Nanobody substitutions against a DUF3293 domain-containing protein

The target was a DUF3293 domain-containing protein from Idiomarina: MDKQLMQAYQATNYVIDTQPPVTVRIGQSARALLKSATAIRSLSIITGYNPRSHRVSDAVNAAAHQRLRTAIHAVPGADIMATSVAQDPNQQWPDERGFLVANLSMEALSVLARGFDQHAVVWMPAPEFIAEVVVVDSSIA

The starting nanobody, numbered sequentially along the chain, was: QVQLQESGGGLVQPGGSLRLSCAASGSISRFLLVGWYRQPPGKQREWVATIWSNGTIDYADSVKGRFAISRDNAKNTVYLQMNDLKPEDTAVYYCNAINRFVESWGQGTQVTVSS

Here is the predicted structure of the unmutated complex.
Amino acid sequence: MDKQLMQAYQATNYVIDTQPPVTVRIGQSARALLKSATAIRSLSIITGYNPRSHRVSDAVNAAAHQRLRTAIHAVPGADIMATSVAQDPNQQWPDERGFLVANLSMEALSVLARGFDQHAVVWMPAPEFIAEVVVVDSSIA
Amino acid sequence: QVQLQESGGGLVQPGGSLRLSCAASGSISRFLLVGWYRQPPGKQREWVATIWSNGTIDYADSVKGRFAISRDNAKNTVYLQMNDLKPEDTAVYYCNAINRFVESWGQGTQVTVSS
Repeated sequence: MDKQLMQAYQATNYVIDTQPPVTVRIGQSARALLKSATAIRSLSIITGYNPRSHRVSDAVNAAAHQRLRTAIHAVPGADIMATSVAQDPNQQWPDERGFLVANLSMEALSVLARGFDQHAVVWMPAPEFIAEVVVVDSSIA
Repeated sequence: QVQLQESGGGLVQPGGSLRLSCAASGSISRFLLVGWYRQPPGKQREWVATIWSNGTIDYADSVKGRFAISRDNAKNTVYLQMNDLKPEDTAVYYCNAINRFVESWGQGTQVTVSS
């Protein structure tokens, strides 16, 4: 993975739309999002925003967001737990909405992400739920 | 824009079979997924089955082992073979196709399972 791209992911705040909001960062455990962790084997953050890391209009992004929701619902056992916002703390990139999803397999997550032309996803597997970046598009940034 | 049209619904006795077709006006090979949903009388629409671009097939637990989804890219058609039908399978069946640019739904076909 491009060093600059990895640094961008590591700097990103993934704000989860809970009350109060919870921020997830790469390298941190997301176990605090789990009240009772029965039957949860993974957490993932995935977005349909700005495919191939190119900015598109708010209307295009909103439509892609809804299509991603529908696609996730077609995965057996997957559960959208919350919406998310990926925020650049330096405000040089616009906010990207996405979903916190329980129990996607890495295979399903990769198929979804590639289908929405996303370079990477956030993967948080049991038992530690430590957030890591997983590249799904091998092209050079 | 791809238009979807379902066909093959009808009235059938419990234990019977039907094959639904979802004909697309354009190439279905460009979609991330093509799937079937159903809306039982007085209930919310529910997912039934999906065929994914990588060839993976998924089923809802309630239909697993009785229903089979398939596609024919040359005919731009997706099928749902429904065997061992039960009264609980009574619903309007919809097909759906999604890629990053487009989400398309058909208008539905009625399946009624009654003695």

Every structure and binding effect described here was predicted by computation, not measured.

The first variant combined Leu33Tyr in CDR1 with Arg100Ser in CDR3 and was predicted to bind far worse than the starting design, which served as the initial reference. Leu33 had rested on target Ala71, while Arg100 had lain against target Phe116 and formed a salt bridge with Asp117. The variant could not be placed reliably on the target. Serine is probably too short to replace arginine's contacts, but the bulkier tyrosine may have contributed too.

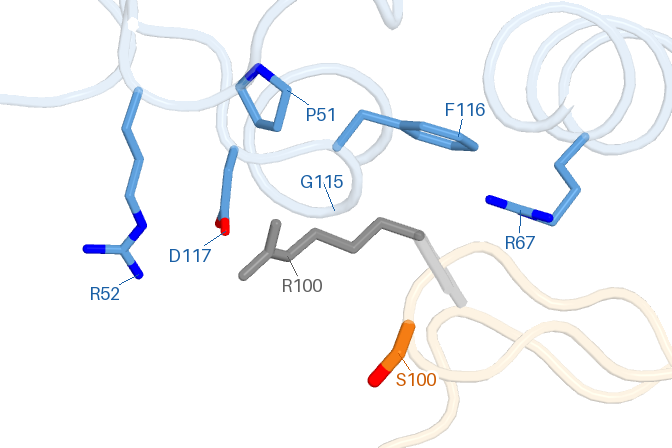
Arg100Ser overlaid on the reference pose, with the old side chain gray, the new one orange, and target residues including Phe116 and Asp117 blue. Dashes in these pictures mark polar contacts in a single prediction; the text follows the consensus of the predictions, so the two can differ.

Trp52Asn in CDR2, together with Arg100Lys, was predicted to diminish binding sharply. Trp52 had covered a hydrophobic patch made of target Ala74, Val75, Val111 and Leu112, and the variant had no dependable pose. A small, polar asparagine seems a poor cover for that surface, although lysine, which keeps arginine's charge but not its shape, could share the blame.

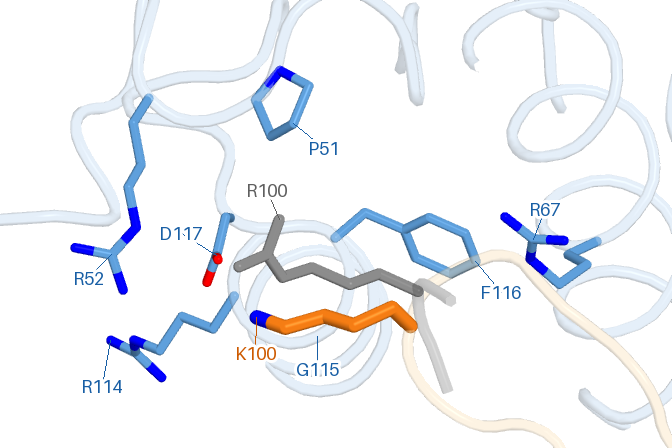
Arg100Lys overlaid on the reference pose, near target Arg52, Phe116 and Asp117.

Ile98Ala, alone in CDR3, was expected to hurt badly. Ile98 had leaned on Arg67 and Thr70 along a target helix, and with alanine the nanobody's position became uncertain. A lone methyl group presumably left too little nonpolar bulk to reach the helix.

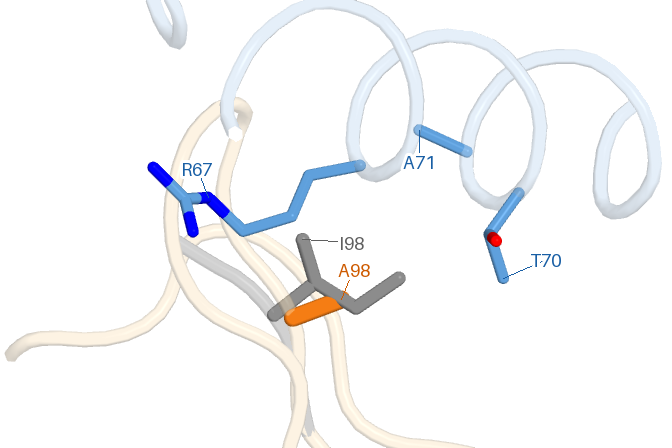
Ile98Ala superimposed on the reference pose beside target Arg67, Thr70 and Ala71.

With Leu33Ser and the CDR2 substitution Tyr59Asp, the modelled interface deteriorated severely. No trustworthy pose emerged. Serine would offer target Ala71 much less nonpolar surface than leucine had. Tyr59 had made no lasting contact with the target, but a new charge there could have acted indirectly, and the two effects were not separated.

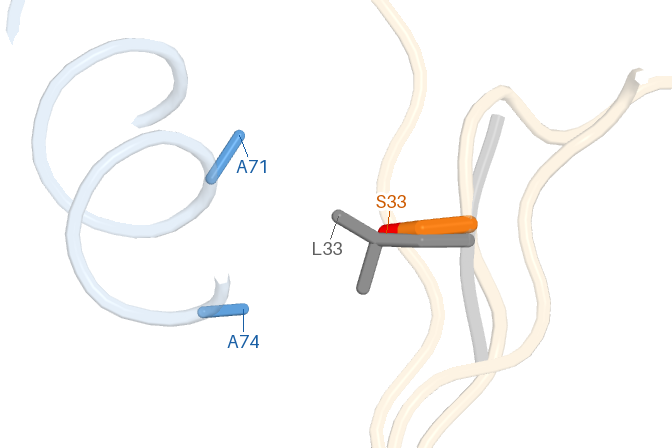
Leu33Ser beside target Ala71 and Ala74.

A variant pairing Ile98Leu with Phe101Gly, both in CDR3, was predicted to bind much worse. In the reference, Ile98 met target Arg67 and Thr70, and Phe101 made a backbone hydrogen bond to Arg67. The variant gave no reliable arrangement to compare. Glycine can still form such a bond, but it may have loosened the loop, and this pair alone could not show what leucine did.

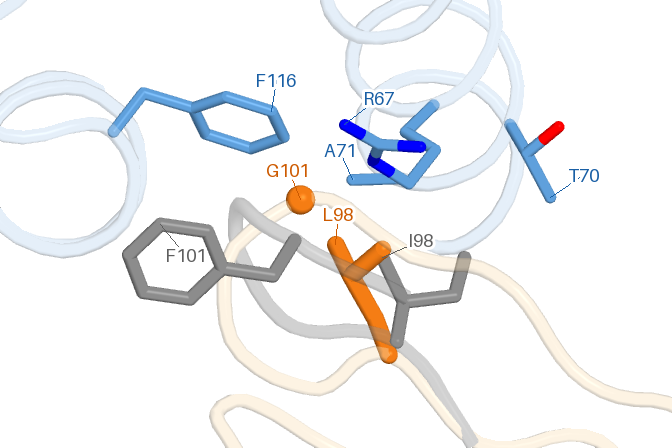
Ile98Leu and Phe101Gly overlaid on the reference pose, with target Arg67, Thr70 and Phe116.

Ile98Leu by itself was predicted to boost binding, and this variant became the reference. Leu98 sat against target Thr70, while its packing with Arg67 and the hydrogen bond from binder Glu103 to Thr70 dropped away, so the contacts did not explain the gain. Leucine keeps isoleucine's bulk with different branching, which may have fitted better. The result also pointed to Phe101Gly as the damaging half of the preceding pair.

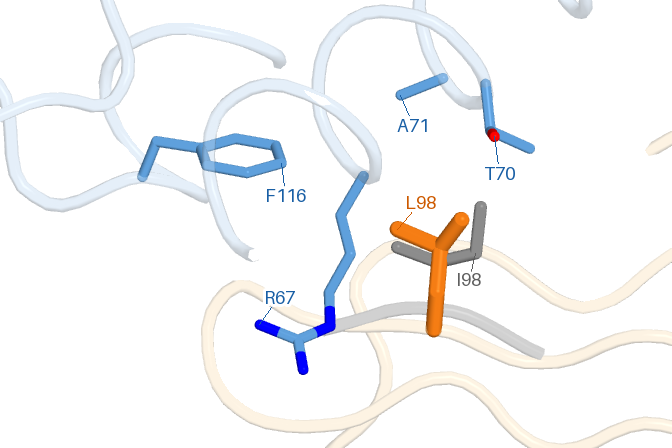
Ile98Leu with target Arg67, Thr70, Ala71 and Phe116.

Adding Asp58Asn in CDR2 and Val102Glu in CDR3 was expected to help, and both were carried forward. Asn58 lay against target Pro76 as aspartate had, and position 102 only grazed target Arg67 before and after. A neutral amide may be easier to bury against proline, and glutamate may feel some attraction to the arginine, but the unchanged contacts singled out neither substitution.

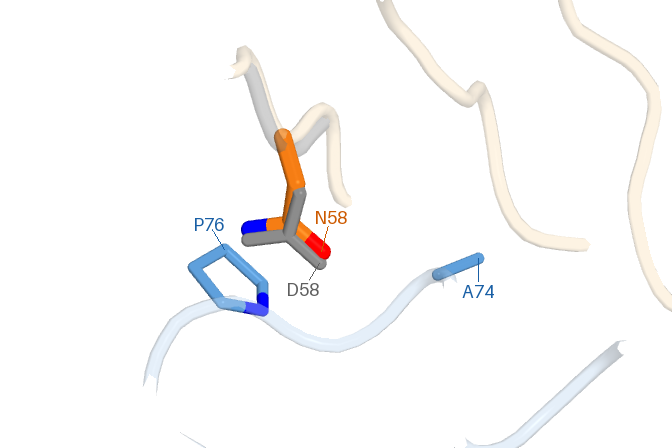
Asp58Asn next to target Ala74 and Pro76.

Leu32Gly in CDR1 was predicted to diminish binding greatly. Leu32 had nestled against target Gly115 and Phe116, and without it no well-defined complex was obtained. Removing the side chain probably cost that hydrophobic packing and may also have made CDR1 more flexible.

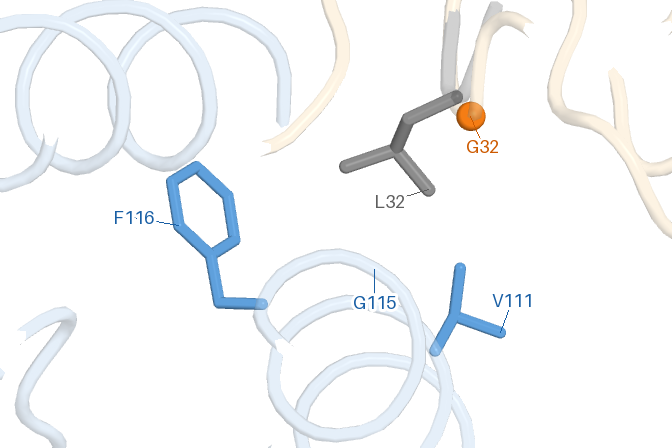
Leu32Gly facing target Val111, Gly115 and Phe116.

The modelled interface deteriorated markedly with Ser53Pro in CDR2. Serine had made no consistent target contact, whereas proline reached target Val111, and binder Asn54 gained a hydrogen bond to target Glu107. Meanwhile, binder Trp52 lost its contact with target Ala71. These changes hardly accounted for so large a decline, though proline's rigid backbone may have strained the loop that positions the tryptophan.

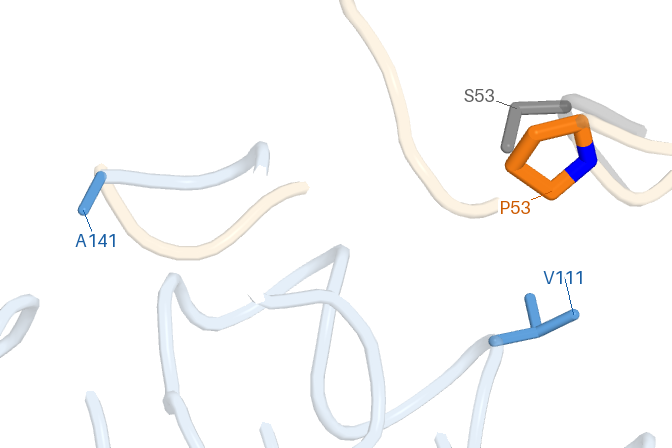
Ser53Pro with target Val111 and Ala141.

Leu33Thr combined with Trp52Ile was expected to hurt considerably. Thr33 still touched target Ala71, but Ile52 kept only Ala74 and Val75, giving up the tryptophan's reach to Ala71, Val111 and Leu112. Elsewhere on the binder, framework Trp47 came away from target Ala74 and Pro76, and Leu32 from Gly115, while Thr50, Asn54 and Thr56 picked up packing. A likely reading was that isoleucine could not span the patch as the broad indole ring had, although threonine's share was unknown.

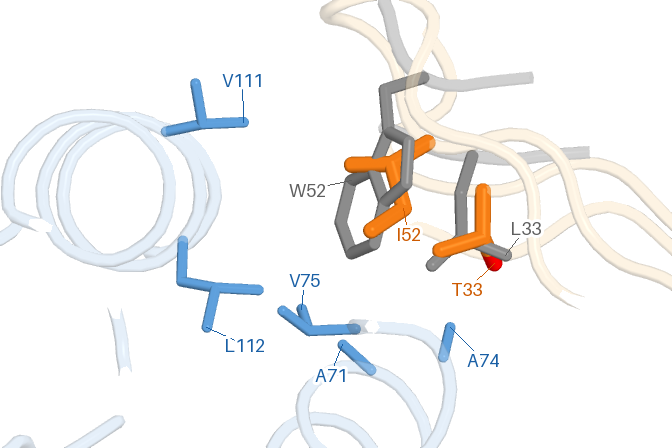
Trp52Ile and Leu33Thr against target Ala71, Ala74, Val75, Val111 and Leu112.

The Arg100Phe variant was predicted to bind worse. Phenylalanine retained the packing with target Pro51 and Phe116 and the backbone hydrogen bond to Arg67, and it added Val60 and Ala64, but the salt bridge to Asp117 was gone. Another backbone bond to Arg67 shifted from binder Phe101 to Asn99. The site evidently had room for a ring, but in this loop the added nonpolar contact seemed not to repay the lost polar one.

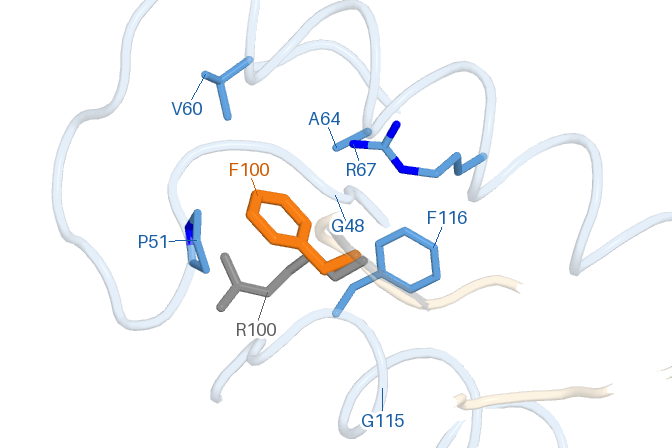
Arg100Phe among target Pro51, Val60, Ala64, Arg67 and Phe116.

Glu103Lys, a charge reversal in CDR3, was predicted to diminish binding steeply. Glu103 had lain against target Arg67, and the lysine variant settled into no convincing pose. Repulsion between two positive side chains was a plausible cause, especially as that arginine also held the CDR3 backbone.

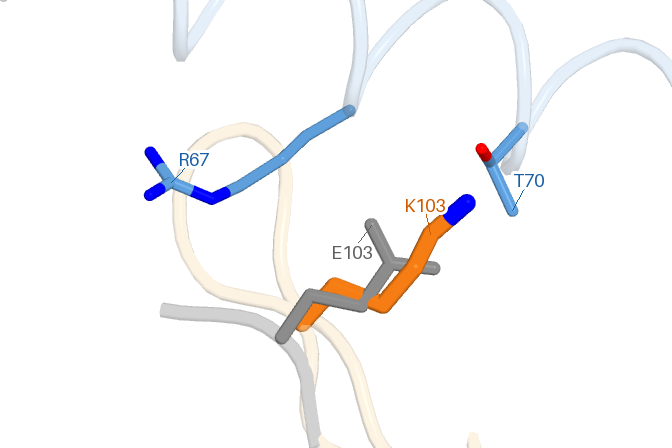
Glu103Lys superimposed on the reference pose beside target Arg67 and Thr70.

With Leu33Phe the modelled interface improved, giving a new reference. The ring kept leucine's contact with target Ala71 and extended to Ala74; small alanine side chains leave a shallow nonpolar surface that probably suits a flat ring. In CDR2, Asn54 and Thr56 both gained hydrogen bonds to target Glu107, and Asn54 also met Val111. These gains apparently outweighed the contacts that binder Leu32, Trp47 and Trp52 lost with target Gly115, Ala74 and Ala71, respectively.

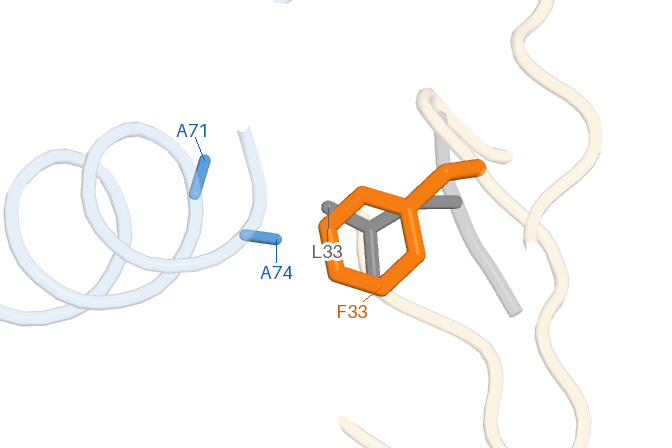
Leu33Phe beside target Ala71 and Ala74.

Arg100Tyr together with Phe101Leu was predicted to bind far worse. Tyr100 stayed against target Pro51 and Phe116 but lacked arginine's packing and salt bridge with Asp117. Both positions kept their backbone hydrogen bonds to target Arg67. From this variant alone, the decline could have reflected the missing charge at 100, the missing ring at 101, or both.

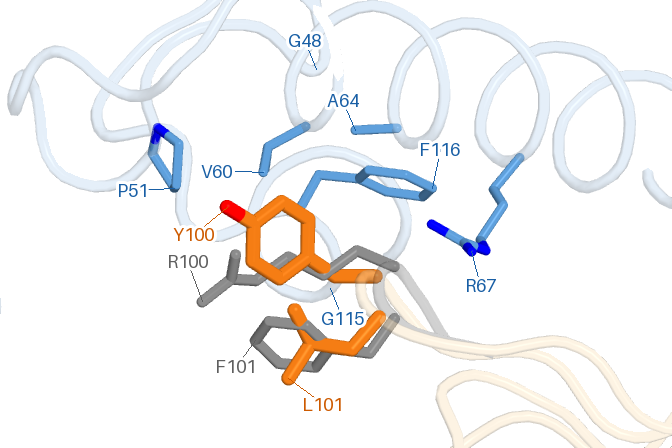
Arg100Tyr and Phe101Leu near target Pro51, Arg67 and Phe116.

Thr56Asp in CDR2, made alongside Arg100Trp, was expected to hurt a great deal. Asp56 put a negative charge beside target Glu107, where threonine had formed a hydrogen bond, and the bond from binder Asn54 to that glutamate disappeared too. Trp100 gave up target Asp117 but contacted Pro51, Val60, Ala64 and Phe116 and hydrogen-bonded to the backbone of Gly48. Charge repulsion at position 56 looked the likelier problem, though it was not tested alone.

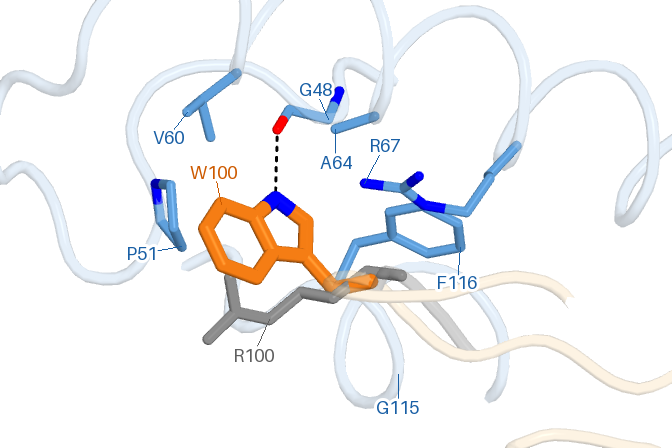
Arg100Trp among target Gly48, Pro51, Val60, Ala64 and Phe116.

Arg100Trp with Phe101Arg left predicted binding about the same, and the reference was retained. Here Trp100 lay against target Pro51 and Phe116 and replaced the salt bridge to Asp117 with a hydrogen bond. Arg101 preserved the backbone bond to target Arg67 but came close to the like charge of Arg52. The substitutions may each have been neutral or may have offset one another. Either way, tryptophan could be tolerated, which added to the suspicion on Asp56 in the preceding variant.

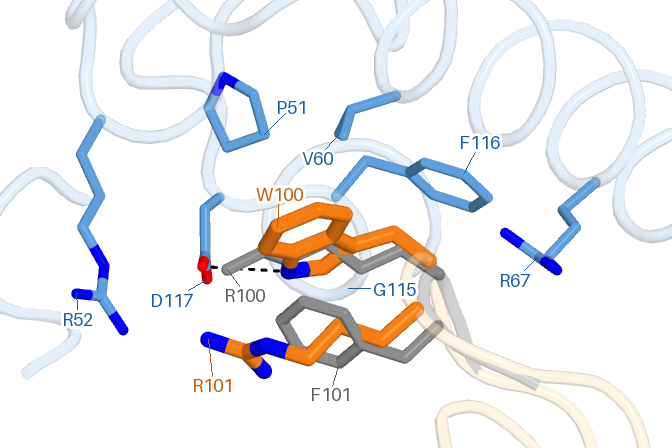
Arg100Trp and Phe101Arg with target Pro51, Arg52, Arg67, Phe116 and Asp117.

Arg100Tyr paired with Phe101Tyr was predicted to boost binding, and both were kept. Tyr100 fitted against target Pro51, Ala64 and Phe116, and both residues maintained their backbone bonds to Arg67, so the Asp117 salt bridge appeared dispensable. This variant differed from the earlier Tyr100 variant only in having tyrosine instead of leucine at 101, which tied the wide gap between them to that side chain. Its own contacts did not show why; perhaps the ring supported a loop shape that seated Tyr100 against Ala64.

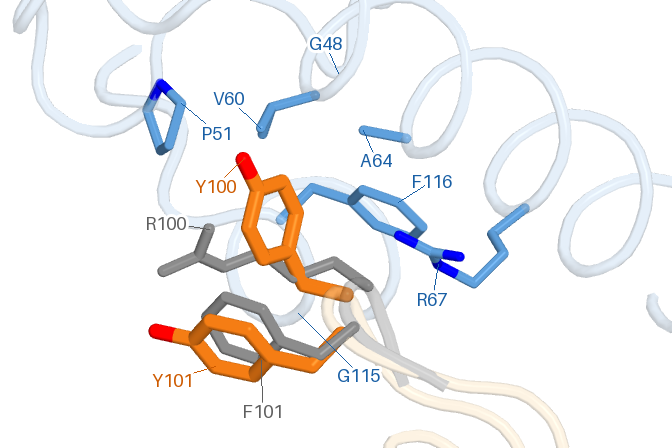
Arg100Tyr and Phe101Tyr near target Pro51, Ala64, Arg67 and Phe116.

That variant was the best overall and was predicted to bind far better than the starting nanobody, with a confidently modelled interface. It carried Leu33Phe, Asp58Asn, Ile98Leu, Arg100Tyr, Phe101Tyr and Val102Glu.

Its sequence was: QVQLQESGGGLVQPGGSLRLSCAASGSISRFLFVGWYRQPPGKQREWVATIWSNGTINYADSVKGRFAISRDNAKNTVYLQMNDLKPEDTAVYYCNALNYYEESWGQGTQVTVSS

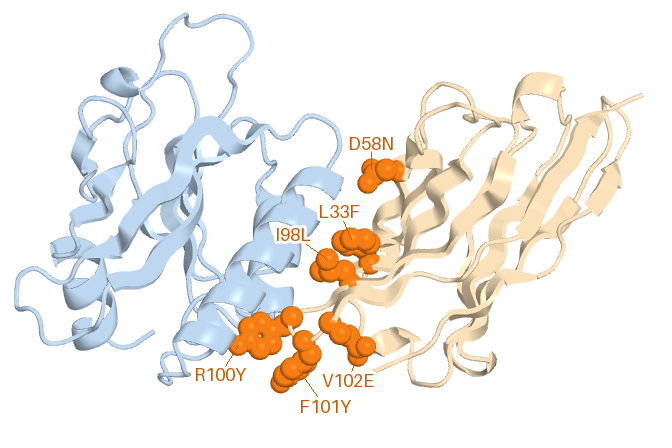
The whole final complex, with the target pale blue, the binder pale orange and the side chains that differ from the start as orange spheres.

The predictions favored a binder that covered the target's nonpolar helical surfaces with large hydrophobic side chains. That meant leucine at 32 against target Val111, Leu112 and Phe116, phenylalanine at 33 over Ala71 and Ala74, tryptophan at 52 across Ala74, Val75 and Leu112, and leucine at 98 against Arg67 and Thr70. Around these, the binder's neutral, polar Asn54 and Thr56 hydrogen-bonded to target Glu107, and its Trp47 and Asn58 rested on target Pro76. In CDR3 the predictions favored tyrosines at both 100 and 101, with backbone bonds to target Arg67 and the first ring against Pro51, Ala64 and Phe116.

The changes to avoid, according to the same predictions, were stripping the side chain at 32 or 98, glycine or leucine at 101, proline at 53, and lysine at 103 beside target Arg67. Phenylalanine alone at 100 was a lesser setback. Small polar residues at 33, smaller replacements for Trp52 and an acid at 56 facing target Glu107 also looked unfavorable, although each was seen only in combination with another substitution.